# Designing a minibinder against a YbjN domain protein

A serine sits in a loop of the target, next to a sheet that displays a phenylalanine, histidines and arginines. The target is the YbjN domain-containing protein of Mycobacterium parmense, possibly a single domain of it, and the binder has 72 residues and three helices. Every structure and binding effect here is computed, not measured.

Target sequence: MCAGLIERYMSTCGLRYVRGEHEGEYFGVASVRARRLHVHLELSASFGDVLIMHVTPACTFPVADRARLARFADAWNRQDHHVTAIVHDCSDARRIGICARRSGWIRDDLSLEEFASAADSTVADAIDLFAELISIIEIPSAAHPLLRDAG

Starting binder: MSADDFEFPGDAGGQGRKIVKEIKNEARQFKKENPNASEQEIFEFIKKLFREKLGMPPPYPVLFEILDFLDQ

Backbone model:
């Protein structure tokens, strides 16, 4: 039902995706204006069907920036944004990552158009988060992947 | 399986990260040996390795690192 809606969304967008550990979980790779983004969608098995969506840039940061990323995430999360910034570990101990998370209840009767609007908005808000992060962290090189996509 | 709860398991001295590197290499070898394998089949192989070596499913940030590694 709701899992079928997620598959229809991902297929309509042309995402490469795999089905995850359980029904209602998906891992997708998107290209949005030449940016590679990782999209994780999961339906919680809770009563009333909660959707959890994570959008992750395909880049990481030096672990030395951990305190700066944490301060950024705290400041971002205190504002009324639709996505929450989550700092996370990487498999390379010298790197650290960040993602945008949105969770919310979805109705049984949600149309594909309504779902796509919410999911696309989440991706757009994630891109805003990553753009603001780059402006604060500022790497002297203009070759950072997110800045390249904007050009 | 939420990224906000993920920590590498009990990893004094980097053992969990070493195991993830092993999984990356084994997944790359699997893809080379199975050039017609679907992305879903590659994911299932990665999931099997995580269960065998770490006793857990792949957390989504680590899974995406592996998938990116395989796309290189």
């Amino acid at each position: 039902m709701c899992a079928g809606l997620i598959e229809r969304y991902m297929s309509t967008c042309g995402l490469r995706y795999v089905r995850g550990e359980h029904e209602g979980e998906y891992f997708g790779v998107a290209s949005v204006r030449a940016r590679r983004l990782h999209v994780h969608l999961e339906l919680s098995a809770s009563f009333g069907d909660v959707l959890i969506m994570h959008v992750t840039p395909a880049c990481t940061f030096p672990v030395a920036d951990r305190a700066r990323l944490a301060r950024f995430a705290d400041a971002w999360n205190r504002q009324d944004h639709h996505v929450t910034a989550i700092v996370h570990d990487c498999s390379d101990a010298r790197r650290i990552g960040i993602c945008a998370r949105r969770s919310g209840w979805i109705r049984d009767d949600l149309s594909l158009e309504e779902f796509a609007s919410a999911a696309d908005s989440t991706v757009a808000d994630a891109i805003d988060l990553f753009a603001e992060l780059i402006s604060i962290i500022e790497i002297p090189s203009a070759a950072h992947p997110l800045l390249r996509d904007a050009g | 399986m939420s990224a906000d709860d993920f920590e590498f398991p009990g990893d004094a001295g980097g053992q969990g990260r070493k195991i993830v590197k092993e999984i990356k290499n084994e997944a790359r070898q699997f893809k080379k040996e199975n050039p017609n394998a679907s992305e879903q089949e590659i994911f299932e192989f990665i999931k099997k390795l995580f269960r065998e070596k770490l006793g857990m499913p792949p957390p989504y940030p680590v899974l995406f690192e592996i998938l990116d590694f395989l796309d290189q």

Each design alters the running best, initially the starting binder. Replaced residues always belong to the binder, and the partners they touch belong to the target.

## Helix contacts across the site

If the running best acquires Ser2 to Thr, Pro61 to Lys and Leu67 to Gly, which way does binding move? Loop residue Ser2 grazes His54 and Arg101. In helix 3, Pro61 rests on His88 and Leu67 brushes Arg36.

Result: Sharply downward, most likely, and no reliable pose emerges. Glycine may loosen the helix and lysine may suit His88 poorly, but their effects cannot be separated.

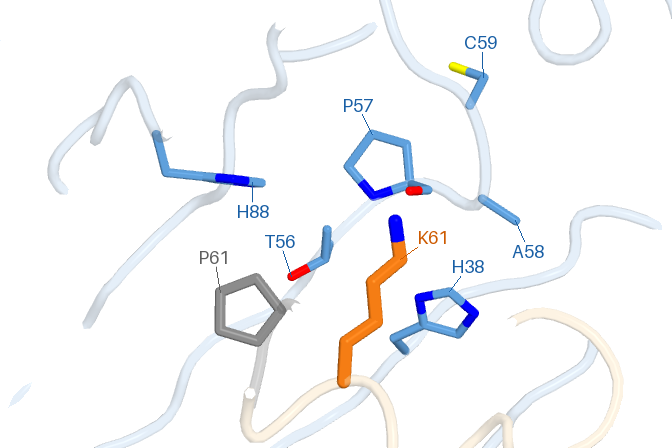
Pro61 to Lys overlaid on the earlier pose near His38 and His88, with the old side chain gray, the new one orange and target residues blue. Here and below, any dashes link polar atoms that lie close in one sampled model; the text follows the consensus of the predictions, so the two can differ.

Does Phe43 to Ser raise binding? This helix 2 ring lies against Val18, Gly20 and Phe27.

Result: It doesn't; predicted binding is about flat. The binder takes a different pose, with serine touching only Val18. The rearrangement may compensate for the missing ring.

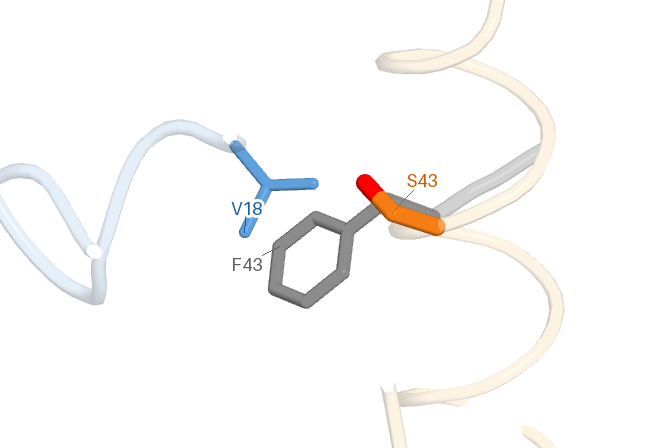
Phe43 to Ser beside Val18, with the old binder overlaid on the new pose.

Does Lys24 to Tyr make a better binder? From helix 1, the lysine hydrogen-bonds to Ser91, the target's loop serine.

Result: No, a far worse one is predicted, with no dependable pose. A stiff ring probably cannot place its hydroxyl where the flexible lysine places its amine.

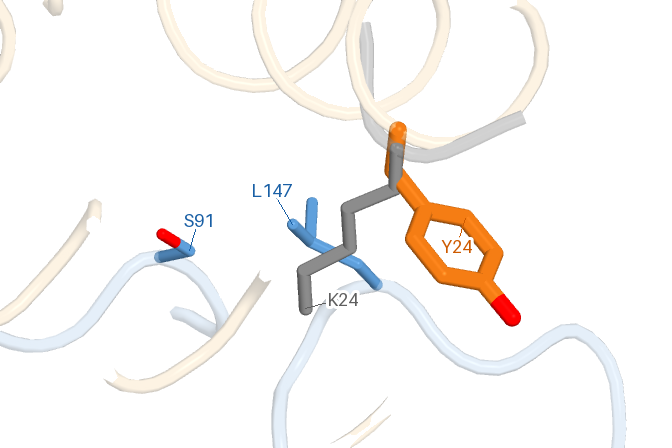
Lys24 to Tyr with Ser91 and Leu147.

Does Glu7 to Lys leave the target more firmly bound? This loop glutamate has no lasting partner.

Result: No, about as firmly, by prediction. Lysine only grazes Asp89, probably too little for the opposite charges to matter.

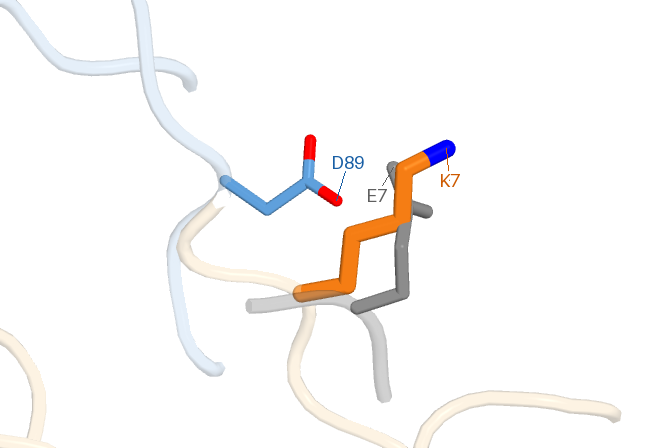
Glu7 to Lys near Asp89.

Where would binding go with Arg17 to Lys, Phe43 to Lys and Tyr60 to Glu? Arg17, in helix 1, hydrogen-bonds to the backbone of Cys90 and Ser91 and leans on Ser91 and Ala93. Phe43 covers Val18, Gly20 and Phe27, while Tyr60 of helix 3 meets Phe27, His40 and His54.

Result: Far downward, most likely, and no pose is convincing. Putting charges around Phe27 could be costly, as could losing arginine's broad hydrogen-bonding tip.

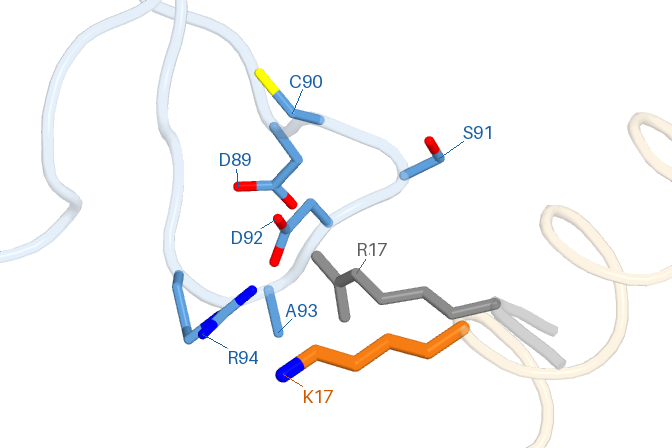
Arg17 to Lys overlaid on the earlier pose beside Cys90, Ser91 and Ala93.

Do Lys24 to Arg, Gln40 to Met and Pro61 to Gln raise binding? Lys24 bonds to Ser91 and Pro61 touches His88. Gln40, in helix 2, lies along Val18 and Arg19, hydrogen-bonding to the latter's backbone.

Result: They don't; predicted binding falls steeply. Gln61 still touches His88, but Arg24 has no steady partner and Met40 keeps only Val18. The lost hydrogen bonds are a plausible cause.

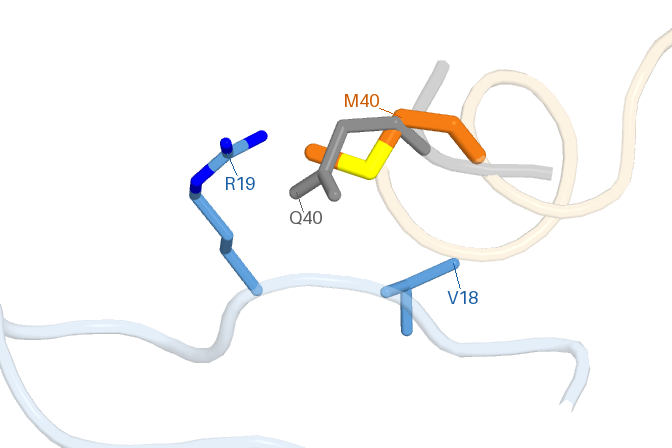
Gln40 to Met with Val18 and Arg19.

## The Ser91 loop and the arginine edge

Do Arg17 to Leu, Val20 to Ile and Glu39 to Lys make a better binder? Arg17 holds the backbone of Cys90 and Ser91, and its helix 1 neighbour Val20 presses on Ser91. Glu39, in helix 2, forms a salt bridge with Arg16.

Result: No, the prediction is much worse, without a trustworthy pose. Leucine's side chain cannot hydrogen-bond and lysine would repel Arg16, though no replacement can be singled out.

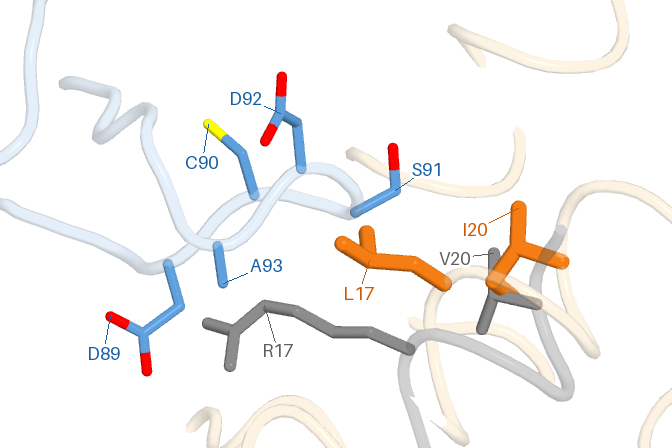
Arg17 to Leu and Val20 to Ile beside Cys90, Ser91 and Ala93.

Is the target held more firmly with Phe8 to Trp, Glu65 to Asn and Asp71 to Asn? Loop residue Phe8 covers Asp89, Cys90 and Ser91. In helix 3, Glu65 touches Cys90 and hydrogen-bonds to Ser91's side chain and backbone, while Asp71 pairs with Arg16 and Arg36.

Result: No, far less firmly in the model, which finds no reliable pose. A bulkier ring, a shorter reach toward Ser91 and forfeited salt bridges could each contribute.

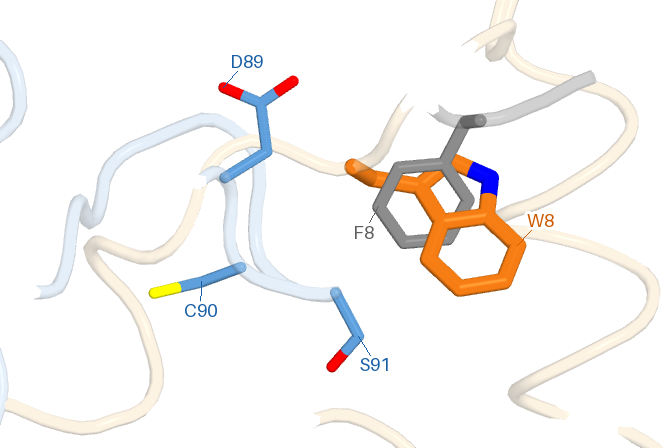
Phe8 to Trp overlaid on the earlier pose at Asp89, Cys90 and Ser91.

Which way does binding move with Phe8 to Asp alone? The ring lies across Asp89, Cys90 and Ser91.

Result: Steeply downward, most likely, with the pose uncertain. Aspartate offers little packing surface and would probably bring a like charge near Asp89.

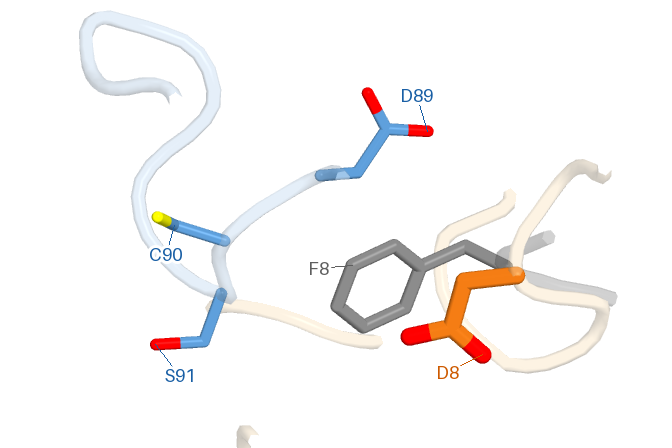
Phe8 to Asp with Asp89, Cys90 and Ser91.

Does Glu39 to Asp raise binding? The glutamate pairs with Arg16.

Result: It does, by prediction, and this design becomes the running best. Aspartate keeps the salt bridge and also nestles against Arg16. Being one carbon shorter, it may hold the same charge with less flexibility to give up.

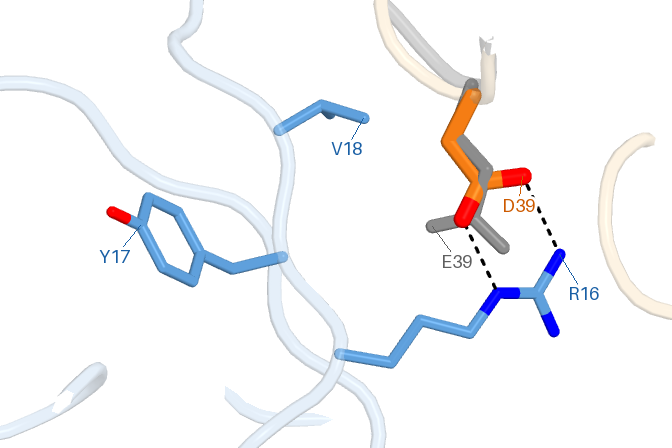
Glu39 to Asp beside Arg16, Tyr17 and Val18.

Do Met1 to Lys, Phe8 to His and Gln40 to Met make a better binder? Met1 makes a backbone hydrogen bond to Glu25, Phe8 covers Asp89 through Ser91, and Gln40 lies on Val18 and bonds to Arg19's backbone.

Result: No, a much worse one is expected, and no pose is dependable. Histidine is smaller and more polar than phenylalanine, and methionine cannot replace glutamine's hydrogen bond; either might matter.

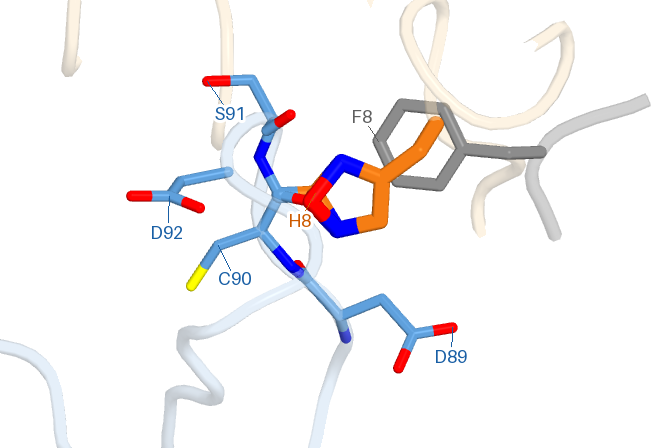
Phe8 to His along Asp89, Cys90, Ser91 and Asp92.

Do Asp4 to Arg, Phe43 to Met and Phe64 to Leu leave the target more firmly bound? Loop residue Asp4 bonds to His54 and pairs with Arg101. Phe43 meets Val18, Gly20 and Phe27, while Phe64 of helix 3 spans Phe27, Gly28, His38 and Val39.

Result: No, predicted binding is far weaker and the pose unresolved. Arginine could repel Arg101, and removing both rings may leave Phe27 poorly covered.

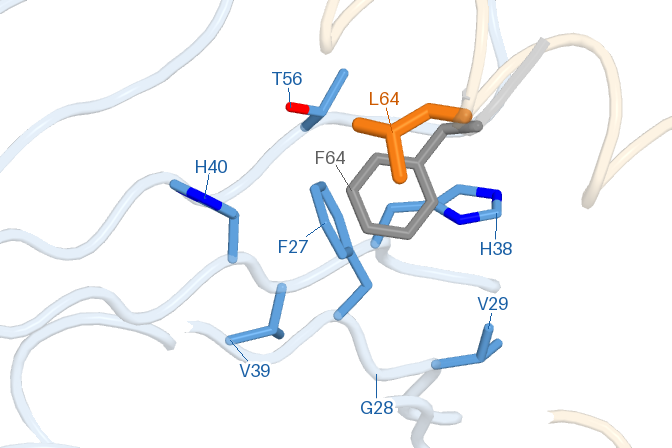
Phe64 to Leu among Phe27, Gly28, His38 and Val39.

If the running best acquires Arg17 to Glu, where does binding go? The arginine bonds to Cys90's backbone and rests on Ser91 and Ala93.

Result: Downward, most likely. Glutamate touches Ser91 and Asp92, placing like charges together. The binder's Phe8 loses Asp89 and Cys90, and its Lys24 loses Ser91. New packing elsewhere, including binder Val62 on Ser91, apparently cannot compensate.

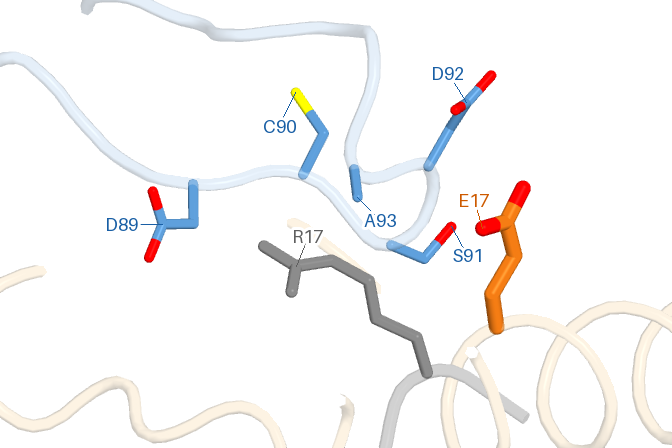
Arg17 to Glu with Cys90, Ser91, Asp92 and Ala93.

## The face around Phe27

Do Glu7 to Leu, Tyr60 to Phe and Leu63 to Val raise binding? Glu7 has no steady partner. In helix 3, Tyr60 touches Phe27, His40 and His54, hydrogen-bonding to the last, and Leu63 touches Phe27.

Result: They do, in the model, and all carry forward into the new running best. Leu7 stays unpartnered and Val63 keeps Phe27. Phe60 gives up the hydrogen bond but retains the packing and reaches Cys99. The binder's Phe64 gains His40, its Lys47 trades Glu21 for Gly20's backbone, and its Phe8 loses Asp89. Snugger nonpolar packing may explain the gain, though no replacement earns the credit alone.

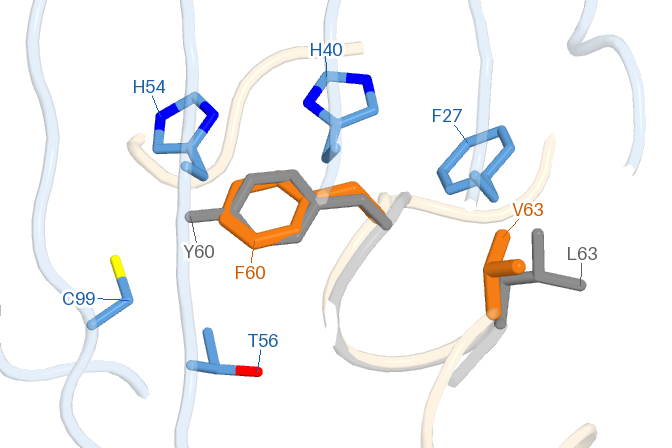
Tyr60 to Phe and Leu63 to Val with Phe27, His40, His54 and Cys99.

Does Phe43 to Tyr make a better binder? The ring now lies against Val18, Arg19, Gly20 and Phe27.

Result: No, a far worse one is predicted. Tyrosine keeps only Val18, the pose shifts, and the binder's Arg17 loses its backbone bonds to Cys90 and Ser91. Since little serine was tolerated in the starting binder, the trouble may be a lack of room for a hydroxyl on the ring's tip.

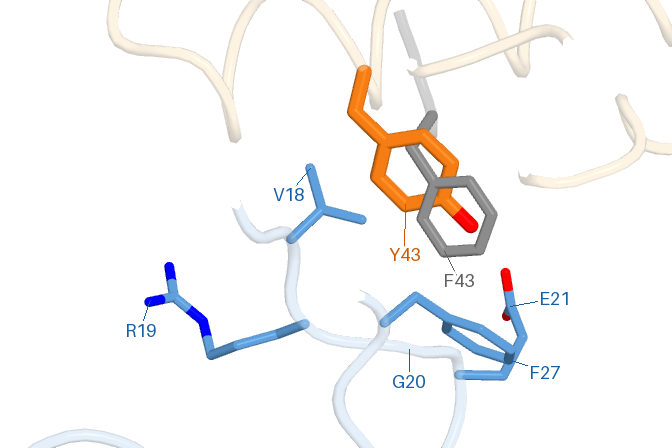
Phe43 to Tyr with Val18, Arg19, Gly20 and Phe27.

Is the target held more firmly with Asp11 to Glu, Asn25 to Lys and Phe43 to Tyr? Neither Asp11, in a loop, nor Asn25, in helix 1, has a lasting partner. Phe43 covers Val18 through Gly20, plus Phe27.

Result: No, much less firmly, by prediction. The pose changes, Glu11 and Lys25 find no steady partners, and Tyr43 again touches only Val18. Given its effect alone, tyrosine is the likely cause.

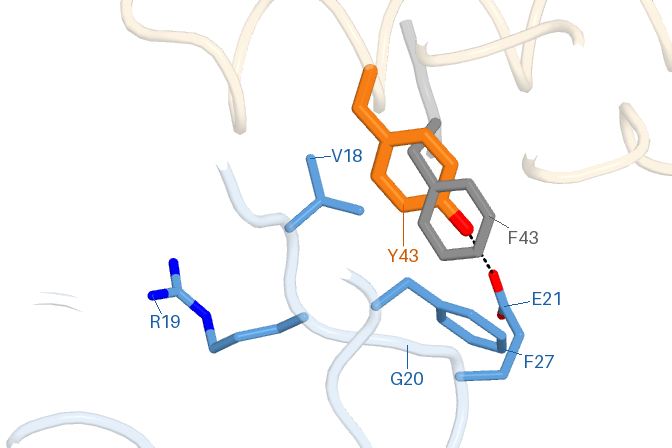
Phe43 to Tyr beside Val18, Gly20, Glu21 and Phe27.

Which way would Phe8 to Lys, Pro61 to Ala and Val63 to Thr move binding? Phe8 rests on Cys90 and Ser91, Pro61 on His88, and Val63 on Phe27.

Result: Downward, most likely. Thr63 keeps Phe27, but Lys8 and Ala61 make no steady contact. The pose shifts and the binder's Arg17 releases Cys90 and Ser91. New salt bridges from binder Lys47 and Arg51 to Glu21 seem too little to offset the looser hold on that loop.

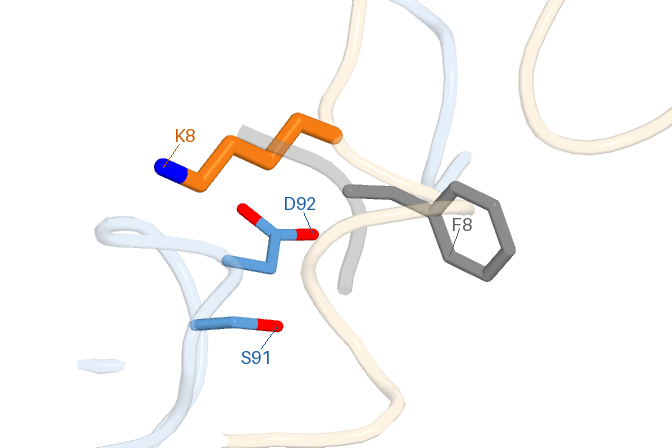
Phe8 to Lys near Ser91 and Asp92, with the old binder overlaid on the new pose.

## What this target wants

The best design carries Glu7 to Leu, Glu39 to Asp, Tyr60 to Phe and Leu63 to Val. It is predicted to bind far better than the starting binder, through a confidently modelled interface.

Final binder: MSADDFLFPGDAGGQGRKIVKEIKNEARQFKKENPNASDQEIFEFIKKLFREKLGMPPPFPVVFEILDFLDQ

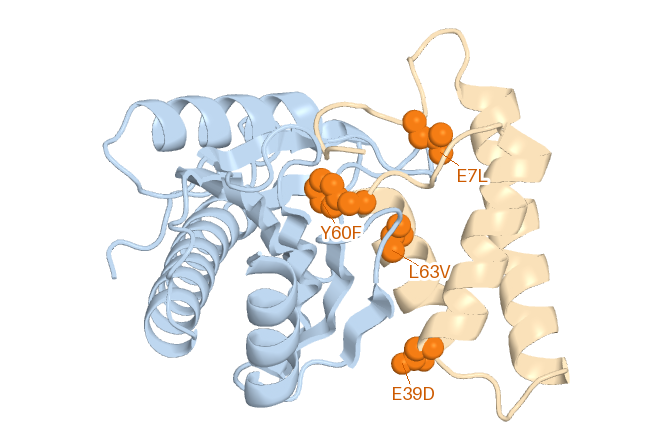
The final complex, with the target pale blue, the binder pale orange and side chains that differ from the start as orange spheres.

At the target's Ser91 loop, the predictions favor hydrogen bonds from binder Arg17, Lys24 and Glu65, with Phe8 and Val20 packed alongside. Avoid acids at binder positions 8 and 17, near the target's aspartates, and tyrosine at 24.

Around the target's Phe27, they favor nonpolar side chains: binder Phe43, Phe60, Val63 and Phe64. Avoid tyrosine at 43. Nearby, binder Gln40 bonds to Arg19's backbone and Pro61 rests on His88; both, like Phe64 and Glu65, changed only in combinations, so their individual worth is uncertain.

Facing the target's Arg16 and Arg36, the predictions favor keeping the binder's acids: Asp68, Asp71 and, at position 39, aspartate in preference to glutamate.